User: What surface does this minibinder cover on its target, an HTH tetR-type domain-containing protein from Acinetobacter?

Target sequence: MPKLVLPTRAIQVINTSINLFHHYGFHTVGVDKILKECGIPKGTFYNYFHSKERFIEICLIVQKERLKEKVVSIAEYTSHTNAKDKLKALYLLHTDLEGLYYLLFKAIFEIKLTYPKAYQVAIKYRTWLMNEIYSQLIKLKNDATFQDAKLFLYMIEGAIIQLLSSDQADDREGYWNMISNVFL

Starting binder: SRRRVRELKRLIAENYAKLAAVREEKKAVHGRVFEAKRRGEEGTPAGKRDARRAAELDAISVATRLRIRSLDSELDVAELALN

The predicted pose of the binder on its target:
């Protein structure tokens, strides 16, 4: 019920800006660039969003809710998939550099000091995700601890860093095999 | 309002604490269910009782996580309203 409800035009501005932030970062993309790309007046932007920080916060909330929907779908609706397959699906969802998590991951490193309210959206998601990971781990390993769930998330984030720092385009299967053999 | 935000944060923290408590009981119960299965003892009264408790704890965990998700969405709306 208490979902964020936005006009269609505002959603279009959000989607365009998510793509801009994804590719160029939060600081490089100013309001003027958003206005140009979306074709809207400055007054309209500030009437919808009030500030750049509030706008970034809204963009991250939108991505967080889309991501949560995917995570819940993996957990609840894939009845024939075992916990290991669900953990692999979570890994693939979060390590996709063109995917929904990358913007939240980027926010952790870019905006803690400059847009702290928006930064907190990413931090709250990470806490939520750790609990979702744990709910699968305990099904696979009855002695799993919450620290194991934290470690799994750190390995996801390490995989993102490896993908960003390597000329090898996509070895997510190989990295999953390493995680699975050591961790699971 | 700021009071509503503070209340929502408190409720979220309480539900995460509830998950932590469920986690501790679930660890013990799942251990017994696993051992009963390995020993062929899931059909005994104790084995059946542990299986039922495991199912109850799973249901409590699901409901609590759904409540946290709902509260977090409400908190997002409340925090944005503060501007």
């Amino acid at each position: 019920m208490p979902k964020l409800v936005l006009p269609t035009r505002a959603i279009q501005v959000i989607n365009t800006s998510i793509n801009l932030f994804h590719h160029y970062g939060f600081h490089t993309v100013g309001v003027d660039k958003i206005l140009k790309e979306c074709g809207i007046p400055k007054g309209t932007f500030y009437n919808y969003f009030h500030s750049k920080e509030r706008f970034i916060e809204i963009c991250l909330i939108v991505q967080k809710e889309r991501l949560k929907e995917k995570v819940v779908s993996i957990a609840e609706y894939t009845s024939h998939t075992n916990a290991k397959d669900k953990l692999k699906a979570l890994y693939l969802l979060h390590t996709d550099l063109e995917g929904l998590y990358y913007l939240l991951f980027k926010a952790i490193f870019e905006i803690k000091l400059t847009y702290p309210k928006a930064y907190q959206v990413a931090i709250k998601y990470r806490t939520w995700l750790m609990n979702e990971i744990y709910s699968q781990l305990i099904k696979l390993k009855n002695d799993a601890t919450f620290q194991d769930a934290k470690l799994f998330l750190y390995m996801i984030e390490g995989a993102i860093i490896q993908l960003l720092s390597s000329d090898q385009a996509d070895d997510r299967e190989g990295y999953w095999n390493m995680i699975s053999n050591v961790f699971l | 309002s700021r009071r509503r935000v503070r209340e929502l944060k408190r409720l979220i923290a309480e539900n995460y604490a509830k998950l932590a408590a469920v986690r501790e009981e679930k660890k013990a119960v799942h251990g017994r269910v696993f051992e009963a299965k390995r020993r062929g003892e899931e059909g005994t009264p104790a084995g059946k009782r542990d299986a039922r408790r495991a199912a109850e704890l799973d249901a409590i965990s699901v409901a609590t996580r759904l409540r946290i998700r709902s509260l977090d969405s409400e908190l997002d709306v409340a925090e944005l309203a503060l501007n």

Expert: Its two helices lie across a mostly helical surface. Helix 1 meets the target around Thr127, Asn131 and Tyr134. Helix 2 passes a charged patch, including the target's Lys64, Glu65, Lys68 and Lys124, and ends near its Leu4, Ile58 and Ile61. All structures and binding outcomes here are computed predictions, with nothing measured. Each design is compared with the reference, the best so far, which is initially the starting binder.

User: What happens with Asp72 to Tyr in the binder?

Expert: Asp72, on helix 2, forms salt bridges with the target's Lys64 and Lys68 and sits near its like-charged Glu65. This design ranks far lower. The binder is no longer placed reliably, so its new contacts are unknown. A bulky aromatic ring may fit poorly among these charged side chains.

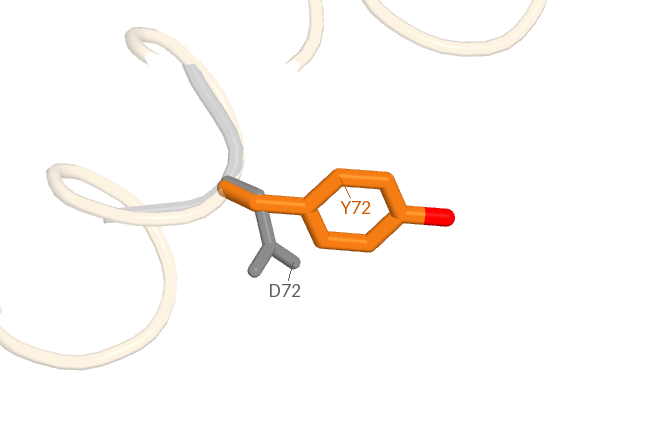
Binder Asp72 to Tyr, with the old binder laid onto the new pose; close-ups show the old side chain in gray, the new in orange and any target residues in blue. In every panel, a dashed line is a polar contact in that particular model; only those that persist from model to model count as bonds in the text.

User: And Asp76 to Met, one turn along?

Expert: Asp76 rests against the target's Ile61 and pairs with its Lys64 and Lys124, again near Glu65. The substitution ranks far below the reference. No dependable arrangement of the complex emerges. Methionine could suit an isoleucine neighbor, but it cannot balance two lysines, which suggests that charge or polarity matters more here.

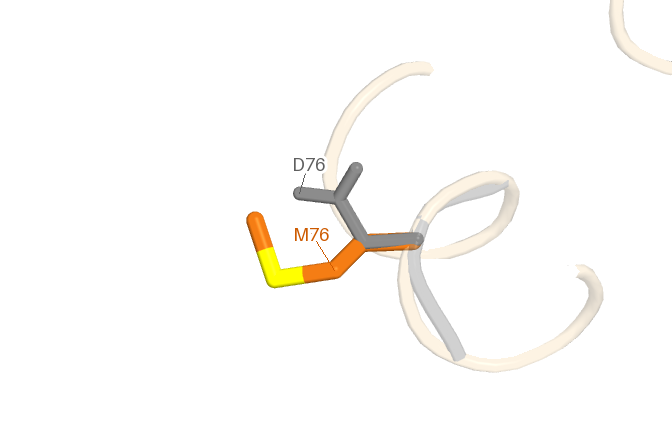
Binder Asp76 to Met, with the old binder superimposed on the new pose.

User: What does Arg23 to Lys do?

Expert: On helix 1, Arg23 hydrogen-bonds to the target's Asn131 and lies against its Tyr134 and Phe146. With lysine, the design ranks much lower. The prediction cannot settle where the binder sits. Positive charge alone is evidently insufficient, and lysine may lack the broad, flat end that arginine offers to aromatic neighbors.

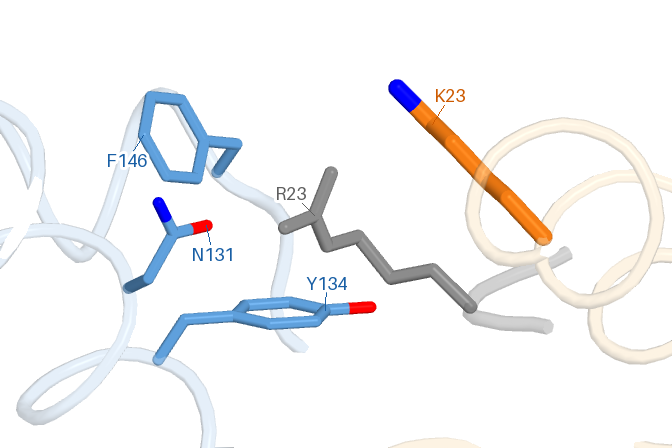
Binder Arg23 to Lys, with target Asn131, Tyr134 and Phe146.

User: How about Val77 to Ser?

Expert: Val77, on helix 2, only grazes the target's Lys3 and Leu4. Serine ranks far lower, so the starting binder remains the reference. The pose becomes uncertain, and such light contacts do not explain so large a drop. Valine might shelter the nonpolar packing nearby.

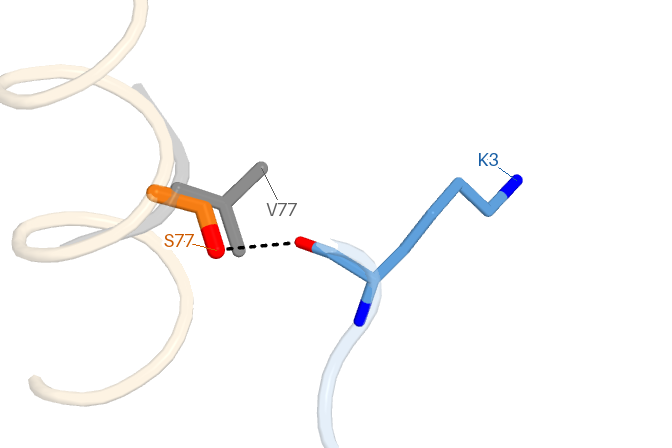
Binder Val77 to Ser near target Lys3, with the old binder overlaid on the new pose.

User: What comes of Arg23 to Phe?

Expert: This replaces the same arginine, with its hydrogen bond to the target's Asn131 and its contacts with Tyr134 and Phe146. The design ranks far higher and becomes the reference, so Phe23 carries forward. The ring lies against the target's Tyr134, Ser135 and Ile138, while the binder's Lys27 gains hydrogen bonds to target Tyr134 and the backbone of Ala144. Together with the lysine result, this suggests that the patch rewards a flat packing surface and needs no charge at this position.

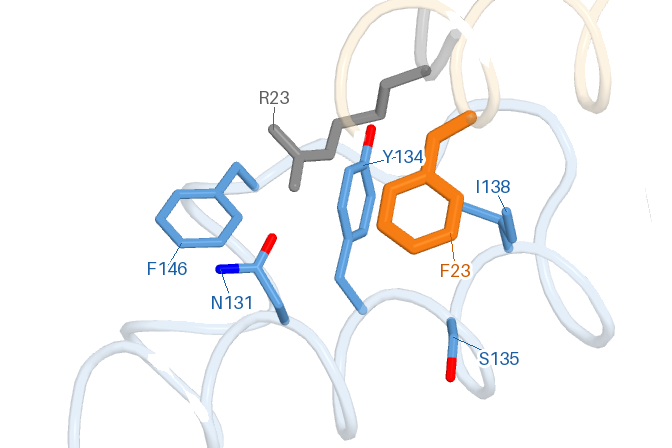
Binder Arg23 to Phe, with target Asn131, Tyr134, Ser135, Ile138 and Phe146.

User: On that background, what about Ser73 to Arg?

Expert: Ser73, on helix 2, hydrogen-bonds to the target's Glu65. The ranking hardly moves, and serine stays. Arginine makes a salt bridge with the same glutamate, while the binder's Arg65 loses contact with target Ser135. Trading one polar interaction for another probably brings little net benefit.

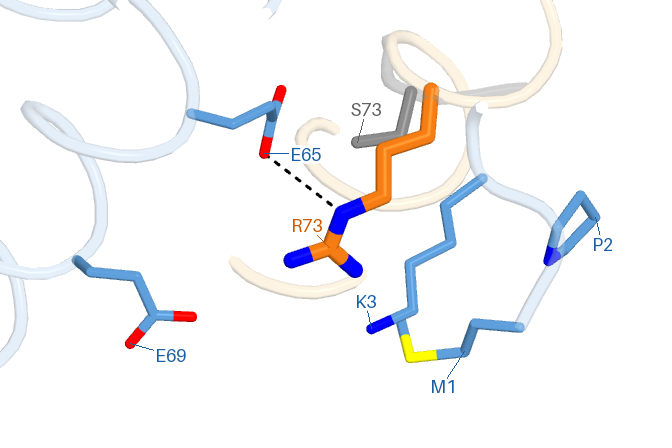
Binder Ser73 to Arg, with target Met1, Pro2, Lys3, Glu65 and Glu69.

User: And Val62 to Arg?

Expert: Val62 touches the target's Glu76 from helix 2. This design ranks about level with the reference and is not kept. Arg62 forms a salt bridge with that glutamate, and the binder's Arg65 adds packing against target Glu132. The attraction may be offset by the cost of restraining a long side chain and stripping water from the charges.

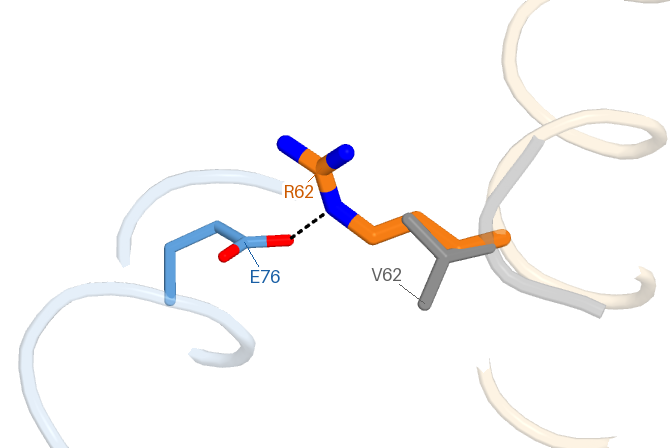
Binder Val62 to Arg beside target Glu76.

User: How does Ile68 to Met fare?

Expert: The binder's Ile68, on helix 2, makes only glancing contact with the target's Trp128. Methionine ranks lower, so isoleucine stays. The new side chain finds no consistent partner on the target. Elsewhere, binder Ser73 gains contact with target Pro2, and binder Arg65 loses target Ser135. These shifts do not clearly explain the drop, though branched isoleucine may support the local packing better than flexible methionine.

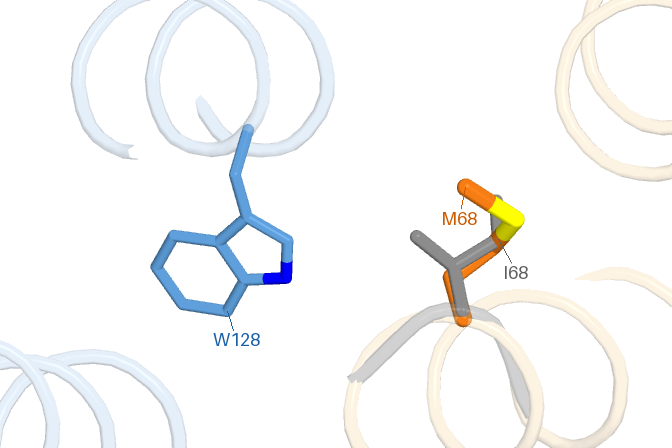
Binder Ile68 to Met, with target Trp128.

User: What about Leu80 to Asp?

Expert: Near the end of helix 2, Leu80 nestles among the target's Leu4, Arg54, Glu57, Ile58 and Ile61, with a backbone hydrogen bond to Arg54. The design ranks far lower and is set aside. It yields no trustworthy pose. The likely cause is a carboxylate placed among nonpolar side chains, where it would lose its water and also face the target's negative Glu57.

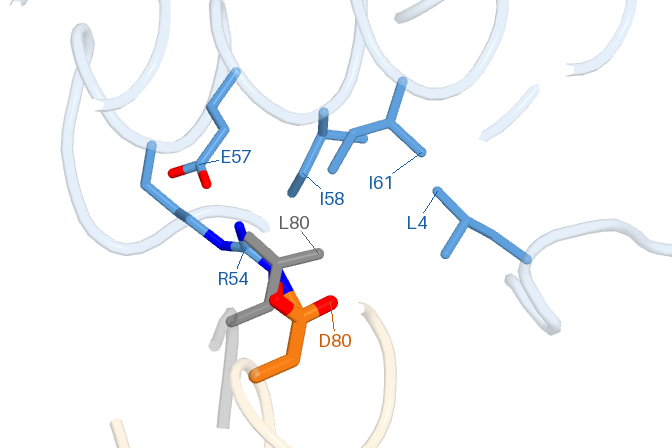
Binder Leu80 to Asp, with target Leu4, Arg54, Glu57, Ile58 and Ile61.

User: What does Asn83 to Tyr change?

Expert: Asn83, in the binder's terminal loop, touches the target's Arg54 and Lys117 and hydrogen-bonds to its Glu57. The ranking is essentially unchanged, and asparagine remains. Tyrosine keeps those contacts, while binder Arg65 loses its contact with target Ser135. The larger ring seems to find nothing extra to hold.

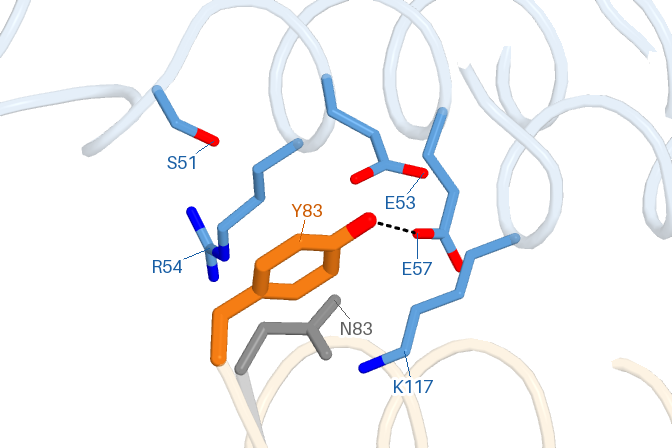
Binder Asn83 to Tyr, with target Ser51, Glu53, Arg54, Glu57 and Lys117.

User: And Ser70 to Glu?

Expert: Ser70, on helix 2, lies against the target's Met1. The two designs rank about equally, so the reference stands. Glutamate touches the same methionine and gains no salt bridge, which probably leaves its charge in water with little effect.

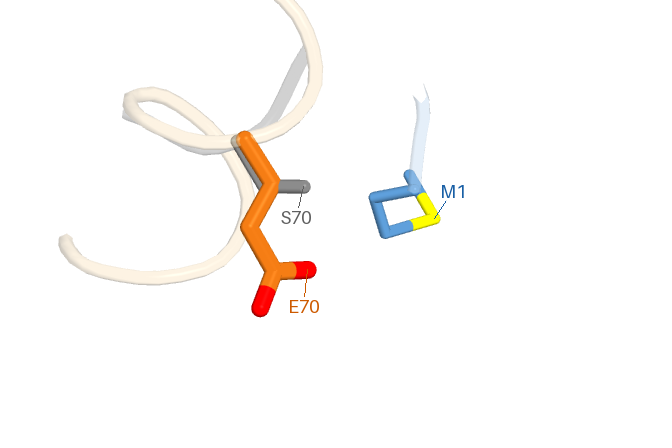
Binder Ser70 to Glu beside target Met1.

User: What happens with Leu19 to Trp?

Expert: Leu19 sits against the target's Asn131, one turn from the binder's Phe23 on helix 1. Tryptophan ranks far lower and is not carried forward. It contacts target Tyr134 instead. Binder Phe23 loses target Ser135, and binder Lys27 loses its hydrogen bonds to target Tyr134 and the Ala144 backbone. The large indole appears to crowd the site, disturbing interactions that arrive with Phe23.

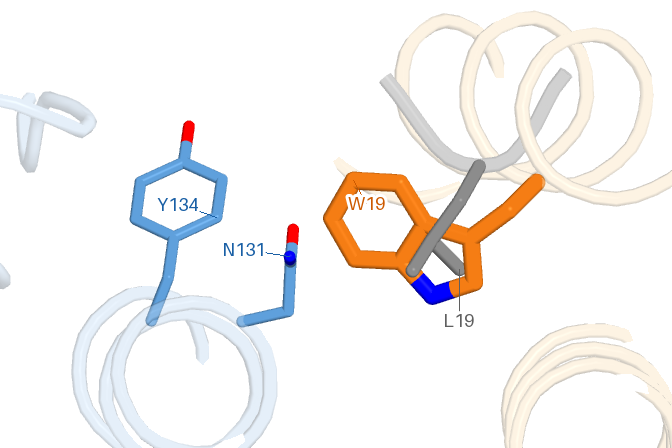
Binder Leu19 to Trp, with target Asn131 and Tyr134.

User: How about Lys26 to Phe?

Expert: Lys26, also on helix 1, leans on the target's Ile138. This design ranks higher and becomes the reference, carrying both Phe23 and Phe26. The new ring contacts target Ile138 and Lys139. That lysine also gains packing from the binder's His30 and a salt bridge with the binder's Asp58. Farther away, binder Arg65 adds packing against target Glu132, and binder Asn83 loses its hydrogen bond to target Glu57. Phenylalanine plausibly covers the isoleucine better, and removing a positive charge may let the target's lysine approach.

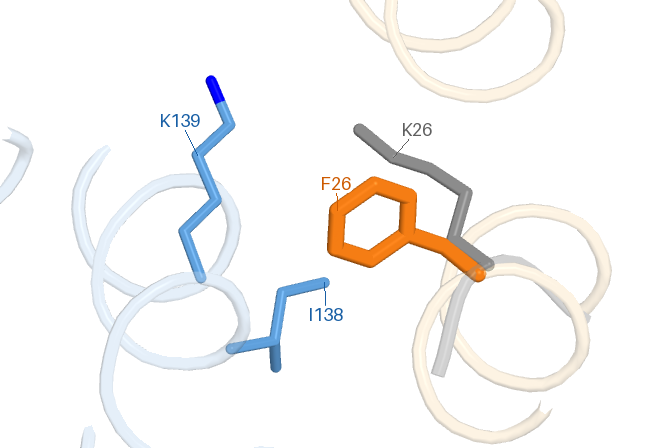
Binder Lys26 to Phe, with target Ile138 and Lys139.

User: From there, what does Leu66 to Glu do?

Expert: Leu66, on helix 2, touches the target's Val72. The substitution leaves the ranking about where it is, and leucine stays. Glutamate has no lasting target contact, while binder Asn83 regains its hydrogen bond to target Glu57. This particular nonpolar contact seems to contribute little.

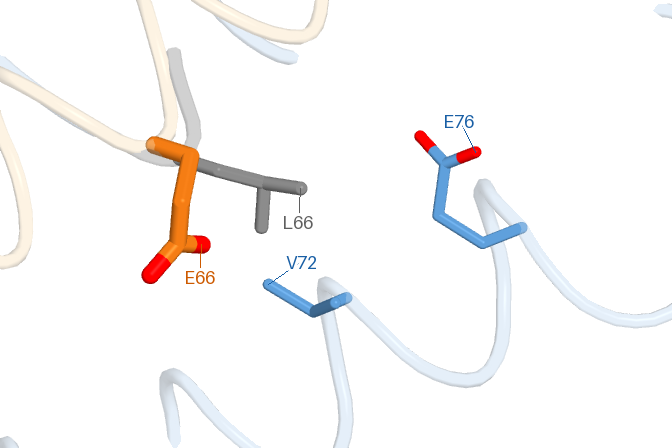
Binder Leu66 to Glu, with target Val72 and Glu76.

User: And Gly31 to His?

Expert: Gly31, on helix 1, just brushes the target's Asn142. Histidine ranks on a par with it, so the reference holds. The new side chain rests against that asparagine and hydrogen-bonds to it, and the bond between binder Asn83 and target Glu57 returns. A hydrogen bond to a target loop may do little more than replace one to water.

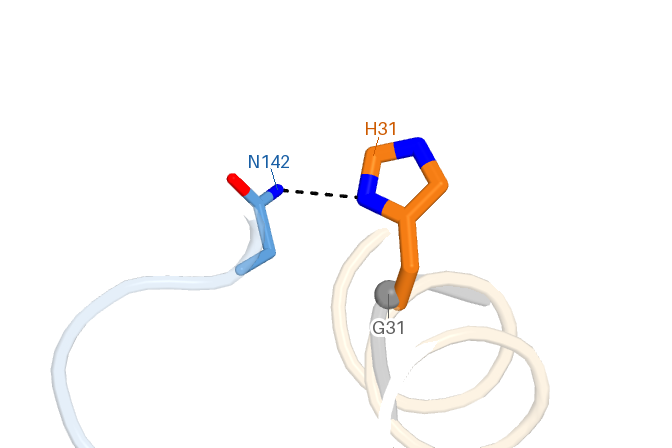
Binder Gly31 to His beside target Asn142.

User: What about Asn83 to Gln?

Expert: In the current reference, Asn83 hydrogen-bonds to the target's Lys117. The design ranks much the same and is not adopted. Glutamine instead touches target Arg54 and hydrogen-bonds to target Glu57. As tyrosine is also neutral here, the binder's tip appears to tolerate several arrangements.

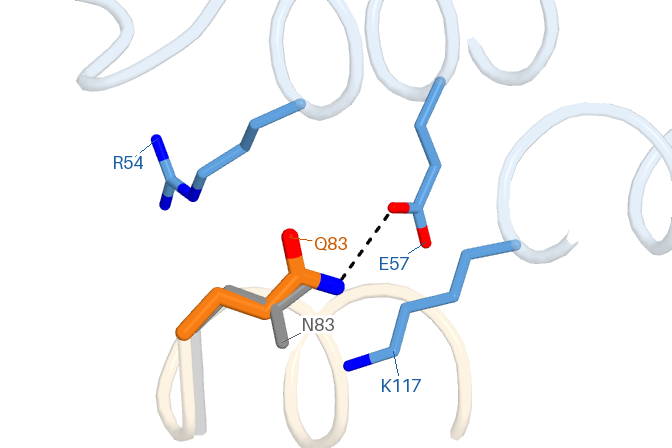
Binder Asn83 to Gln, with target Arg54, Glu57 and Lys117.

User: How does Leu80 to Val compare?

Expert: Leu80 still contacts the target's Leu4, Arg54, Glu57, Ile58 and Ile61. Valine ranks about even with it, and leucine is retained. The smaller residue keeps target Leu4 and Ile58 and the backbone hydrogen bond to Arg54, while binder Asn83 recovers its bond to target Glu57. Set beside aspartate, this suggests that nonpolar character matters more than filling the whole site.

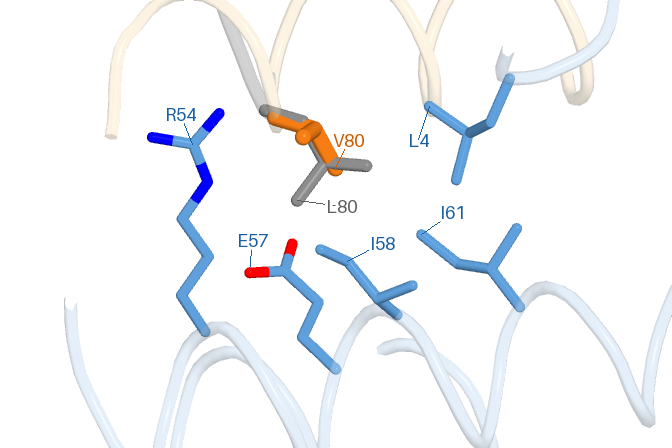
Binder Leu80 to Val, with target Leu4, Arg54, Glu57, Ile58 and Ile61.

User: What happens with Asp72 to Thr?

Expert: Asp72 now pairs with the target's Lys64, Lys68 and Lys124, still close to its Glu65. There is no real change in rank, so aspartate stays. Threonine hydrogen-bonds to target Lys68, and new hydrogen bonds link binder His30 to target Asn142 and binder Asn83 to target Glu57. The salt bridges appear dispensable, perhaps because repulsion from the glutamate disappears with them. Tyrosine's drop may therefore reflect its bulk, although that comparison uses a different reference.

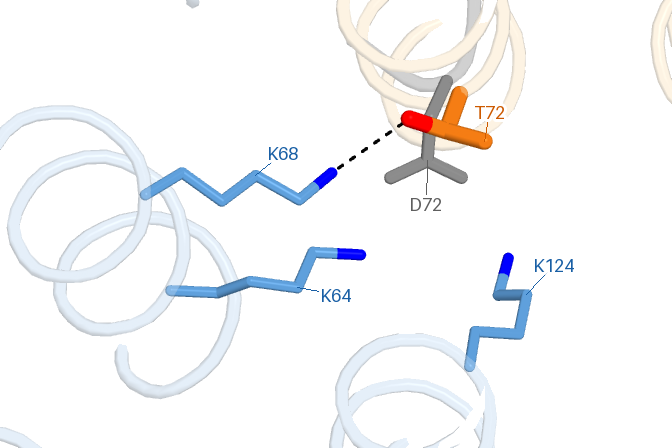
Binder Asp72 to Thr, with target Lys64, Lys68 and Lys124.

User: Where does that leave the binder?

Expert: The best design overall combines Arg23 to Phe with Lys26 to Phe. It ranks far higher than the start, and its interface is predicted with confidence.

Final binder: SRRRVRELKRLIAENYAKLAAVFEEFKAVHGRVFEAKRRGEEGTPAGKRDARRAAELDAISVATRLRIRSLDSELDVAELALN

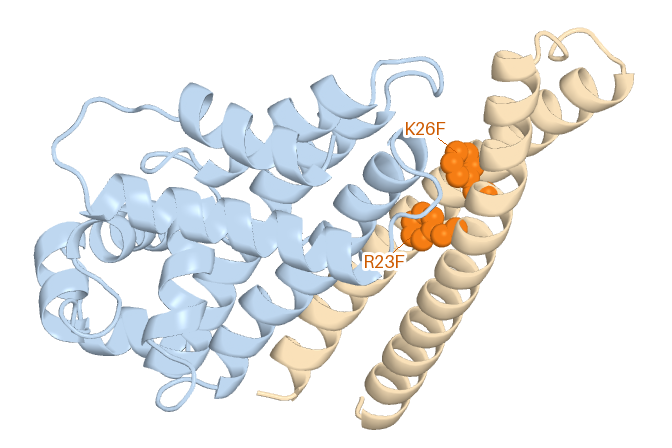
The whole final complex, with the target in pale blue, the binder in pale orange and the substituted side chains, Phe23 and Phe26, as orange spheres.

User: What does this target want from a binder?

Expert: On helix 1, the predictions favor aromatic side chains at binder positions 23 and 26, covering the target's Tyr134, Ser135, Ile138 and Lys139. They also favor a modestly sized residue such as leucine at 19, which leaves the hydrogen bonds of binder Lys27 intact.

On helix 2, they favor aspartate at 76, facing the target's Lys64 and Lys124, and leucine or valine at 80, against its Leu4 and Ile58. Position 72 suits a small polar residue, charged or not. The binder's Ile68 and Val77 are worth keeping despite their slight contacts.

The substitutions to avoid, by these predictions, are large aromatics at 19 or 72, lysine at 23, methionine at 68 or 76, serine at 77 and aspartate at 80. New polar contacts at 31, 62, 73 or 83 leave the ranking about the same, so an added hydrogen bond or salt bridge does not by itself mean stronger predicted binding.